Sequential edits to an antibody Fv against N-alpha-acetyltransferase 60

Target, N-alpha-acetyltransferase 60: MQIVKADIKDYPAVREFYYALTDEMEQAEFTPGWIRDIYPTQEYLKESIRKGELYIGRCGEEIAACMVVNHDYNEAYRQVKWSVEVEDSEVLMIHTLGVRRKFSGRGLAKQLVQEVIDMAENSGIRAIRLDVLKGNLPAEKVYLKMGFRYVDTLPMYYEDTGITDYKAFERLI

Starting Fv, numbered sequentially along each chain: VH: EVQLEQSGAELMKPGASVKISCKATGYYFRYHAMEWIKQRPGHSLEWIGEIYIRTGRVYYNEKVKGKVTFTADASSNTAYMQLSSLTSEDSAVYYCARGYSAEAYWGQGTTLTVSS VL: DIELTQSPATLSVTPGDSVSLSCRASQSVFDSLHWYQQKSHESPRLLIKYAKTLLSGIPSRFSGSGSGTDFTLSINSVETEDFGVYFCQQDLLLPYTFGGGTKLDIK

Predicted complex (target, then binder):
């Protein structure tokens, strides 16, 4: 899988990727809670691309996986007892990481996470942090295998899930 | 049942300022852009710019830079457009709209008349 | 800026006629071209998104085609309720832009 930063010309394909992904989640046993046009929205995707924060994983000409990587975090993160105190610019956050069902079972989620680890090691980043909807065991397993540790479970507010329990994870660099 | 309700018509003098509101209901306001569009009588639609609600990031069409200011209040689900230093060329109907590429929803329009 | 050129500027037809309205972009917008209808004293109404996708509640006599730079809105068997102005709009590249419009008049 080739992992590249999206350009605005990729927006149509990225849009359809997340539409297909959210449709697949309606039948999935485990879900991050995403809802078509509520999260991620089309505006969120375009803004993420314009800011250079959206990454696509291609298998051939088809987008197999996507994620958003930035320094943006839920306000509830301020209440988490992280293992290191760092400046916001020293932390990378992973958002909207998804793999299409037709490409599942190939380790593509781990390849995306490894790309973020590699980015962090080359840029003065001291930690990678993320949250996972409580009960999304497949996502937890991926992050634990990639060297993340569980930090805390707490309520977080998101537009699609409301106030709901999320698990916070951290990987030191 | 997305709805965008705009503030009422305005009659203003040249040199004044005006603030037009757009109250959103029926969707998750923070995760969308609010678009602003101008239409002078007998003219096409002119995109003024947008505000991305979650971050407050704005983009102004170069043609209106320095004329307009966008703001939003997420607690009241309301977007605002302020026009300053009004001239007769600012007389138009102004629309707010949510996202063109999704299920585009438009406000009813606010008529601004600048009379000297 | 991406310029959208619509033609013809005005089109007069009899109910039952079929028509095609053109929109040409100054550079590729891929499929990020949308069609709106505006009736007198009303807000624009989205008919077709992404060049070809008809919105829910829009009559099937409306259809869209094209990609890249050349786009067409077709109305098969025009009805009296279809008169008004039709705009194309792109939302791929900032600033977003509208075409000049095609006025559809009923004879």
């Amino acid at each position: 899988m080739q992992i590249v930063k999206a350009d605005i010309k990729d927006y149509p394909a990225v849009r359809e990727f997340y539409y297909a992904l959210t449709d697949e989640m309606e039948q999935a046993e485990f879900t991050p809670g995403w809802i078509r046009d509520i999260y991620p929205t089309q505006e969120y995707l375009k803004e993420s691309i314009r800011k250079g924060e959206l990454y696509i994983g291609r298998c051939g000409e088809e987008i197999a996986a996507c994620m958003v990587v930035n320094h943006d975090y839920n306000e509830a993160y301020r209440q988490v007892k992280w293992s290191v105190e760092v400046e916001d610019s020293e932390v990378l956050m992973i958002h909207t990481l998804g793999v299409r069902r037709k490409f599942s079972g190939r380790g593509l989620a781990k390849q995306l996470v490894q790309e973020v680890i590699d980015m962090a090691e080359n840029s003065g980043i001291r930690a990678i942090r993320l949250d996972v909807l409580k009960g999304n065991l497949p996502a937890e397993k991926v992050y634990l295998k990639m060297g993340f540790r569980y930090v805390d479970t707490l309520p977080m507010y998101y537009e699609d899930t409301g106030i709901t329990d999320y698990k916070a994870f951290e990987r030191l660099i | 049942e997305v709805q965008l309700e705009q503030s009422g018509a305005e009659l203003m003098k040249p040199g004044a300022s005006v603030k037009i509101s757009c109250k959103a209901t029926g969707y998750y306001f923070r995760y969308h852009a609010m678009e602003w569009i101008k239409q002078r009588p007998g003219h096409s639609l002119e995109w003024i710019g947008e505000i991305y609600i979650r971050t407050g990031r704005v983009y102004y069409n170069e043609k209106v830079k320095g004329k307009v200011t966008f703001t939003a209040d997420a607690s009241s689900n309301t977007a605002y457009m302020q026009l300053s230093s009004l001239t007769s060329e600012d007389s138009a109907v102004y629309y707010c709209a949510r996202g063109y590429s999704a299920e585009a929803y438009w406000g009813q329009g606010t008529t601004l008349t600048v009379s000297s | 800026d991406i310029e959208l050129t619509q033609s013809p500027a005005t089109l007069s037809v009899t109910p039952g006629d079929s028509v095609s309205l053109s929109c040409r972009a100054s550079q590729s917008v891929f499929d990020s071209l949308h069609w709106y209808q505006q009736k007198s004293h009303e807000s624009p109404r989205l008919l077709i998104k992404y060049a070809k996708t008809l919105l829910s509640g829009i009559p099937s006599r409306f259809s869209g085609s094209g990609s890249g730079t050349d786009f067409t809105l077709s109305i098969n068997s025009v009805e009296t309720e279809d008169f008004g102005v039709y705009f194309c709009q792109q939302d791929l590249l900032l600033p977003y832009t509208f075409g000049g419009g095609t006025k559809l008049d009923i004879k």

Structures and binding effects alike are computational predictions here; none was measured in a laboratory.

1. The first candidate carried VH Tyr28→Ile + VH Tyr31→Ser + VH Ala102→Asn, in CDR-H1 and CDR-H3, and its predicted binding was improved; it became the baseline. Tyr28 had packed on the target's Ile38 and Glu159, and Ile28 kept only Glu159. Ser31 gave up the packing of Tyr31 on target Tyr39 and Glu159. In return, Asn102 packed on target Asp37, and VH Arg54 exchanged a salt bridge with target Asp72 for one with Glu159. The smaller side chains may have allowed that shift, but the three edits cannot be separated.

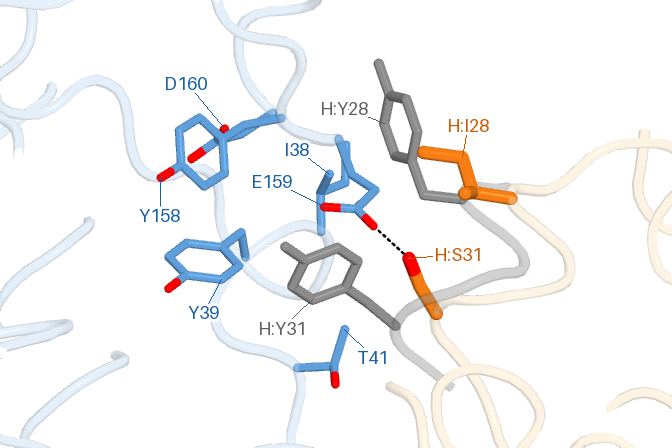
Close-up of VH Tyr28→Ile and Tyr31→Ser, with old side chains in gray, new ones in orange, and target Ile38, Tyr39, Thr41, Tyr158, Glu159 and Asp160 in blue. Each close-up shows one of several predicted models, with close polar atoms joined by dashes; the text goes by what most predictions agree on, which may be fewer bonds.

2. VH His32→Tyr + VH Ala33→Tyr + VH Gly56→Asn, in CDR-H1 and CDR-H2, was computed to be strongly unfavorable, so the baseline stayed. His32 had hydrogen-bonded to and packed on target Glu43; Tyr32 hydrogen-bonded to Glu159 instead. Tyr33 gained packing and a hydrogen bond at target Glu47, while Asn56, like Gly56, had no steady contact. The whole pose shifted, costing VH Tyr52 its packing on Glu43 and VH Arg30 its salt bridge with Glu159. The contacts do not show which edit was responsible.

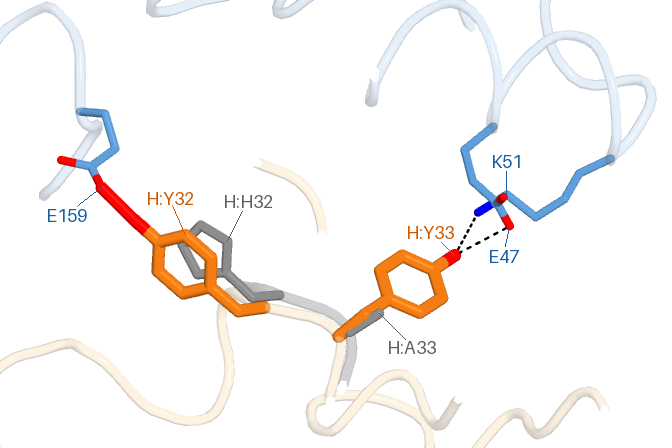
Close-up of VH His32→Tyr and Ala33→Tyr, with the old binder laid onto the new pose and target Glu47, Lys51 and Glu159 drawn.

3. The next candidate paired the same two CDR-H1 edits with a different third one: VH His32→Tyr + VH Ala33→Tyr + VH Tyr100→Phe. Predicted binding was improved, and the baseline moved to this design. Tyr32 still packed on target Glu43 and hydrogen-bonded to the backbone of Asp37. Tyr33, replacing an alanine with little contact, packed on Glu43 and Glu47 and hydrogen-bonded to Glu47 and Arg50. VH Glu50 also formed a salt bridge with target Arg50. A large, polar aromatic plausibly suits position 33, although candidate 2 shows that its benefit depends on the accompanying edits.

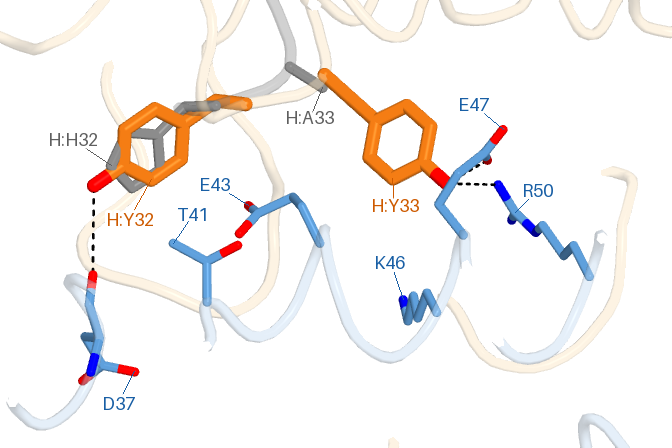
Close-up of VH His32→Tyr and Ala33→Tyr, with target Asp37, Thr41, Glu43, Lys46, Glu47 and Arg50 drawn.

4. A single edit in CDR-L1, VL Phe30→Gly, was computed to be favorable and was carried forward. Phe30 had packed on the target's Lys9 and Pro12, whereas Gly30 made no steady contact. The loss of packing does not explain the gain; it suggests only that this aromatic contact was dispensable.

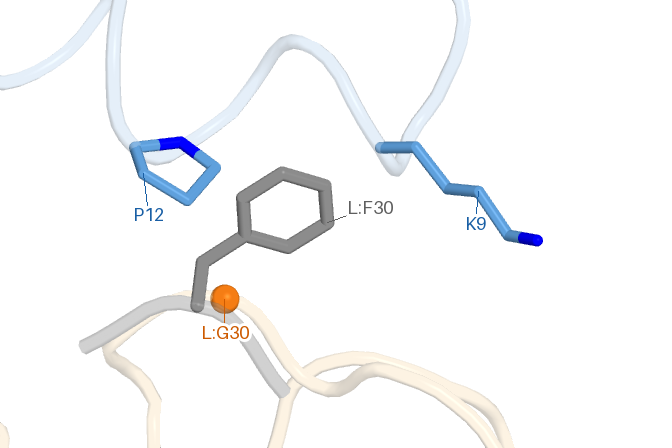
Close-up of VL Phe30→Gly, with target Lys9 and Pro12 drawn.

5. For VH Tyr32→Trp + VL Asp31→Asn + VL Ser32→Gly, spanning CDR-H1 and CDR-L1, predicted binding was greatly reduced, and the baseline was kept. Tyr32 had packed on target Thr41 and Glu43 and hydrogen-bonded to the backbone of Asp37, while VL Asp31 had paired with target Arg15. The modelling gave no dependable pose, so the new contacts cannot be read. Neutral asparagine cannot maintain a salt bridge with Arg15, a likely contributor, but the edits were not tested apart.

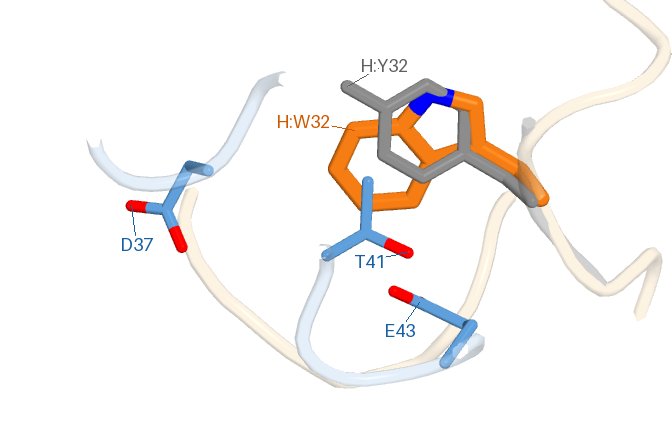
Close-up of VH Tyr32→Trp, with target Asp37, Thr41 and Glu43 drawn.

6. VH Ile28→Val + VL Gln27→Met + VL Leu92→Met was computed to be strongly unfavorable and was not adopted. In CDR-H1, Val28 packed on target Glu159 just as Ile28 had. In CDR-L1, Gln27 had made only slight contact with Lys9, and Met27 made none that was steady. In CDR-L3, Leu92 had packed on target Ile8, Tyr11 and Pro12; Met92 kept Pro12, gained Lys9 and lost the other two. VL Tyr50 also lost its hydrogen bond to Tyr11. The disturbed contacts around Tyr11 may have mattered, though no edit was isolated.

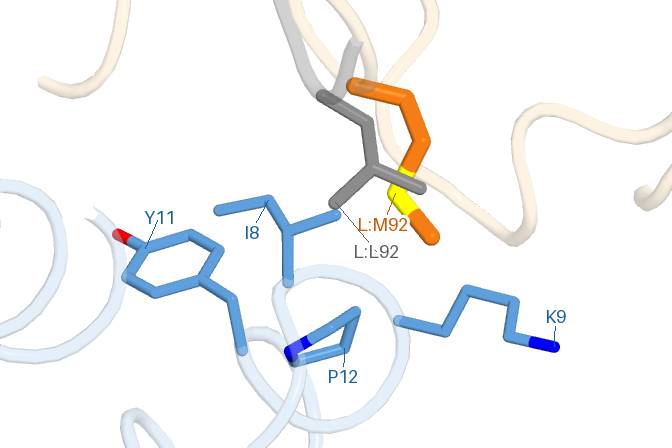
Close-up of VL Leu92→Met, with target Ile8, Lys9, Tyr11 and Pro12 drawn.

7. Predicted binding was reduced by one CDR-H1 edit, VH Ser31→Asn, and the baseline was unchanged. Ser31 had lightly touched the target's Thr41, Glu43 and Glu159. Asn31 packed on and hydrogen-bonded to Glu159, but VH Tyr32 lost its hydrogen bond to the backbone of Asp37. The larger side chain may have gained its own contact at its neighbor's expense.

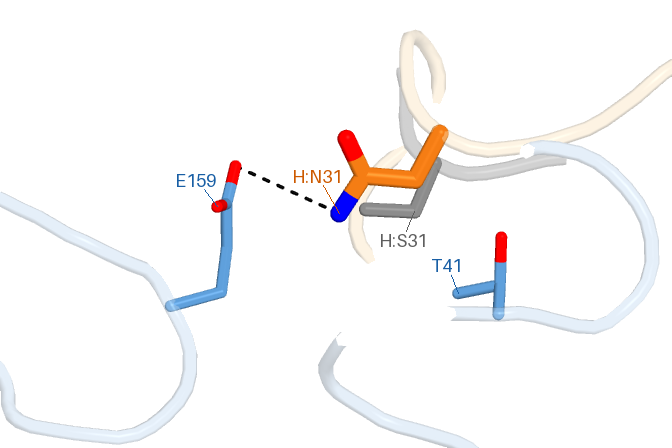
Close-up of VH Ser31→Asn, with target Thr41 and Glu159 drawn.

8. VH Arg57→Trp + VL Leu93→Gln + VL Leu94→Phe, in CDR-H2 and CDR-L3, was computed to be strongly unfavorable; the baseline remained in place. Arg57 had formed a salt bridge with target Glu47 and packed on Lys51, while Leu93 and Leu94 had packed on Lys9 and Arg50. No trustworthy placement emerged for the variant. Tryptophan has no positive charge to offer Glu47, which may be part of the cause.

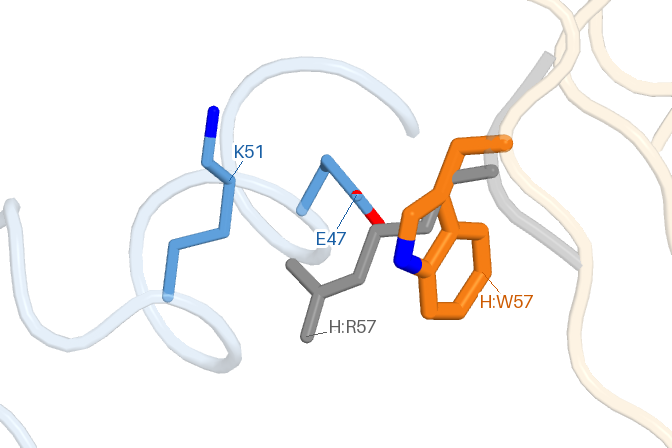
Close-up of VH Arg57→Trp, with the variant laid onto the earlier design's pose and target Glu47 and Lys51 drawn.

9. With VH Tyr59→Val + VL Tyr50→Leu + VL Leu92→Val, in CDR-H2, CDR-L2 and CDR-L3, predicted binding was greatly reduced, and the design was set aside. VH Tyr59 had hydrogen-bonded to target Glu47 and packed on Glu47 and Arg50. VL Tyr50 had hydrogen-bonded to Tyr11 and Gln42 and packed on Arg15 and Gln42, and Leu92 had packed on Ile8, Tyr11 and Pro12. The new pose was too uncertain to interpret, but valine and leucine cannot replace the tyrosines' side-chain hydrogen bonds.

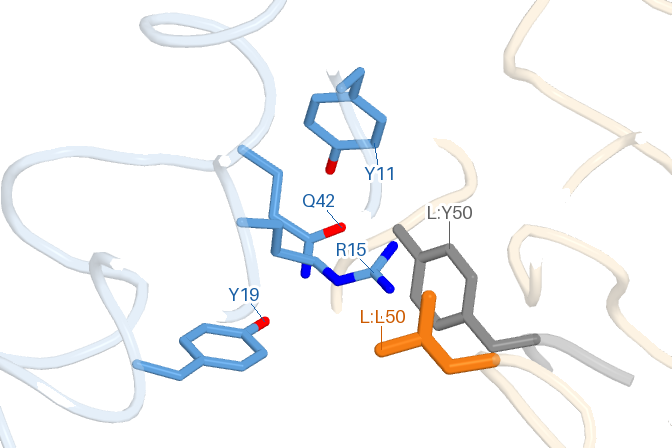
Close-up of VL Tyr50→Leu, with target Tyr11, Arg15, Tyr19 and Gln42 drawn.

10. Predicted binding was essentially unchanged by VH Asn102→Ser + VL Gly30→Tyr + VL Lys52→Thr, and the baseline was retained. In CDR-H3, Asn102 had hydrogen-bonded to target Gln42; Ser102 made only glancing contact there. In CDR-L1, Tyr30 restored packing on Lys9 and Pro12, but VL Leu92 lost its packing on Ile8 and Tyr11. Position 52, in CDR-L2, had no steady contact either way. Gains and losses may have offset each other.

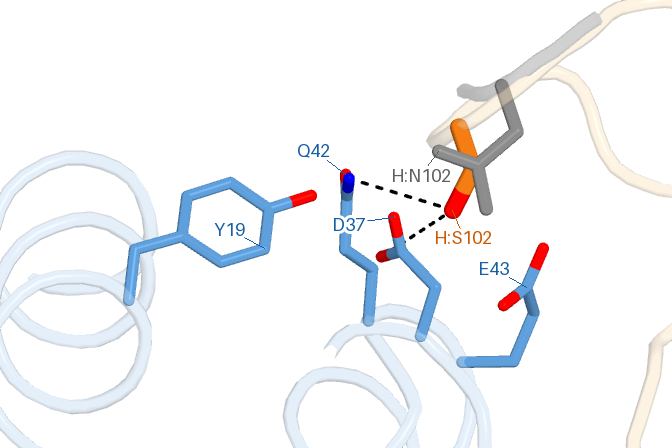
Close-up of VH Asn102→Ser, with target Tyr19, Asp37, Gln42 and Glu43 drawn.

11. VH Arg30→Asn + VL Asp91→Leu + VL Tyr96→Asn, in CDR-H1 and CDR-L3, was computed to be strongly unfavorable and was not carried forward. Asp91 had held target Lys46 through a salt bridge and a backbone hydrogen bond, and Tyr96 had hydrogen-bonded to Arg50. The variant adopted a different pose, in which the backbone of Leu91 hydrogen-bonded to Lys134 and Asn96 had no steady contact. Uncharged leucine cannot form the salt bridge with Lys46, a plausible part of the loss.

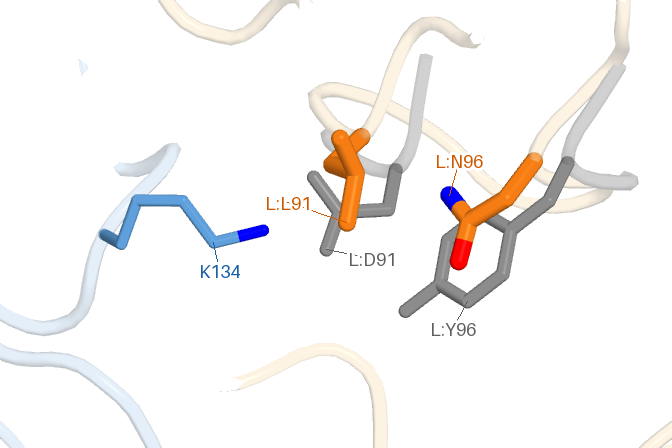
Close-up of VL Asp91→Leu and Tyr96→Asn, with the old binder laid onto the new pose and target Lys134 drawn.

12. For VH Tyr33→Gln + VH Ser101→Asp + VL Leu94→Gln, in CDR-H1, CDR-H3 and CDR-L3, predicted binding was greatly reduced, leaving the baseline as it was. Tyr33 had packed on target Glu43 and hydrogen-bonded to Glu47 and Arg50, Ser101 had hydrogen-bonded to Gln42, and Leu94 had packed on Arg50. The variant's pose was unreliable. Glutamine lacks tyrosine's aromatic ring, which may have weakened position 33, but the shares of the three edits are unknown.

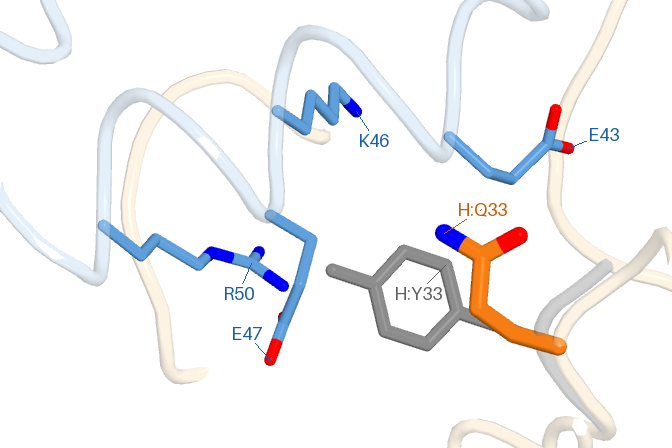
Close-up of VH Tyr33→Gln, with the variant laid onto the earlier design's pose and target Glu43, Lys46, Glu47 and Arg50 drawn.

13. VH Ser101→Gln + VL Tyr50→Asn + VL Leu94→Phe, in CDR-H3, CDR-L2 and CDR-L3, was computed to be strongly unfavorable, and the baseline held. The edits replaced Ser101's hydrogen bond to target Gln42, Tyr50's contacts with Tyr11, Arg15 and Gln42, and Leu94's packing on Arg50. No new contacts could be assigned with confidence. Asparagine is smaller than tyrosine and may not span the same contacts.

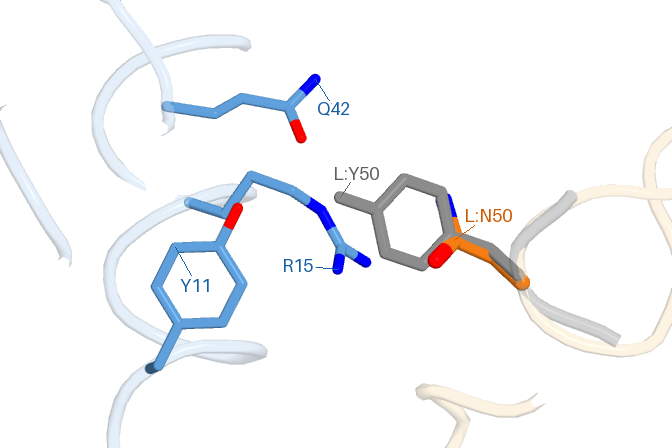
Close-up of VL Tyr50→Asn, with the variant laid onto the earlier design's pose and target Tyr11, Arg15 and Gln42 drawn.

14. Predicted binding was greatly reduced for VH Tyr52→Leu + VL Gln27→Trp + VL Leu92→Asn, in CDR-H2, CDR-L1 and CDR-L3, so this candidate was dropped. Tyr52 had packed on target Glu43 and Glu47, Gln27 had just touched Lys9, and Leu92 had packed on Ile8, Tyr11 and Pro12. The pose could not be resolved. Polar asparagine is probably a poor match for Leu92's largely nonpolar surroundings.

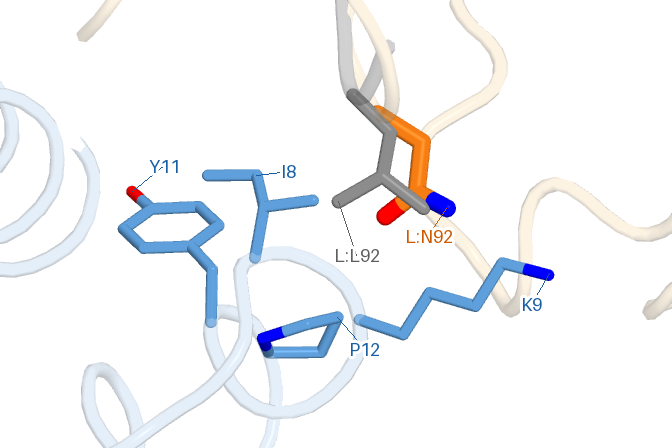
Close-up of VL Leu92→Asn, with the variant laid onto the earlier design's pose and target Ile8, Lys9, Tyr11 and Pro12 drawn.

15. VH Tyr32→His + VH Ala104→Gly + VL Ser32→Val, in CDR-H1, CDR-H3 and CDR-L1, was computed to be favorable and became the baseline. His32, the starting residue, gave up Tyr32's hydrogen bond to the backbone of target Asp37 but hydrogen-bonded to and packed on Glu43. VL Val32 packed on Tyr11, which Ser32 had only grazed, and VH Asn102 gained a hydrogen bond to Glu43. Position 104 had no steady contact before or after. Nonpolar valine plausibly suits the face of Tyr11, but the edits' effects remain combined.

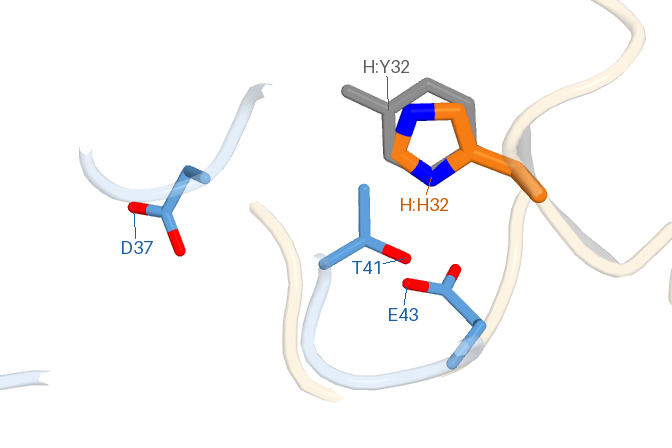
Close-up of VH Tyr32→His, with target Asp37, Thr41 and Glu43 drawn.

16. The single CDR-H2 edit VH Tyr59→Trp was computed to be strongly unfavorable, and the baseline was kept. Tyr59 had hydrogen-bonded to target Glu47 and packed on Glu47 and Arg50; Trp59 made no steady contact. VH His32 also lost its contacts with Glu43, and VH Glu35 came near that residue, placing like charges close together. The bulkier tryptophan probably did not fit where tyrosine had.

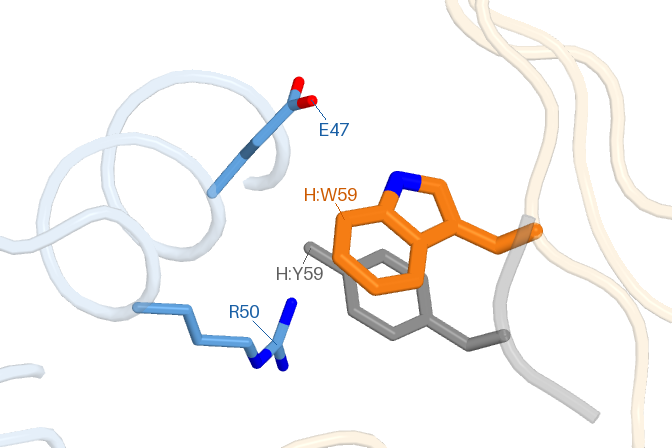
Close-up of VH Tyr59→Trp, with target Glu47 and Arg50 drawn.

The overall best design was candidate 15, whose predicted binding was greatly improved over the starting Fv.

Final Fv: VH: EVQLEQSGAELMKPGASVKISCKATGYIFRSHYMEWIKQRPGHSLEWIGEIYIRTGRVYYNEKVKGKVTFTADASSNTAYMQLSSLTSEDSAVYYCARGFSNEGYWGQGTTLTVSS VL: DIELTQSPATLSVTPGDSVSLSCRASQSVGDVLHWYQQKSHESPRLLIKYAKTLLSGIPSRFSGSGSGTDFTLSINSVETEDFGVYFCQQDLLLPYTFGGGTKLDIK

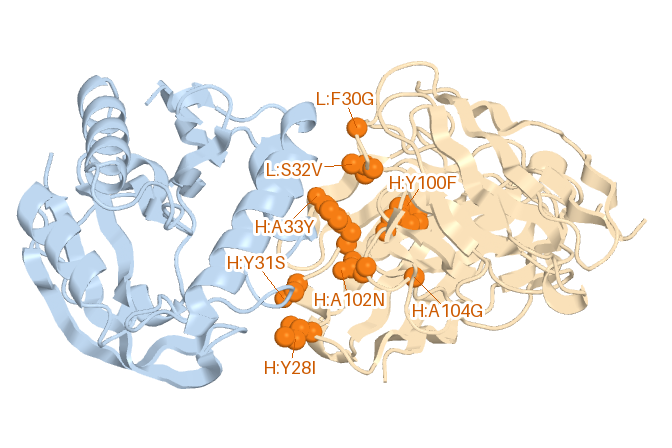
The whole final complex, with the target in pale blue, the binder in pale orange, and side chains that differ from the start as orange spheres.

For this target, the predictions favor a binder that matches a surface of alternating charge. In the final model, VH Arg54 and Arg57 paired with target Glu159 and Glu47, VH Glu50 with Arg50, and VL Asp31 and Asp91 with Arg15 and Lys46. Replacing Arg57, Asp31 or Asp91 with an uncharged residue always coincided with a large predicted loss, though always alongside other edits.

Tyrosines formed the second element. VH Tyr59 has the clearest support, since tryptophan alone was strongly unfavorable there. VH Tyr33 and VL Tyr50 combined packing with hydrogen bonds, and their replacements appeared only in unfavorable combinations. At VH position 32, histidine and tyrosine each featured in improved designs, so neither is clearly preferred.

Near target Ile8 and Tyr11, the predictions favor nonpolar side chains, with leucine at VL position 92 and valine at VL position 32. Methionine, valine and asparagine at position 92 all occurred in strongly unfavorable candidates, but never alone.

More contact was not always better. Serine was preferred to asparagine at VH position 31 in a direct comparison, and glycine to phenylalanine at VL position 30. The predictions therefore advise against enlarging VH positions 31 and 59, removing charges that face an opposite charge, or judging an edit only by the contacts it adds.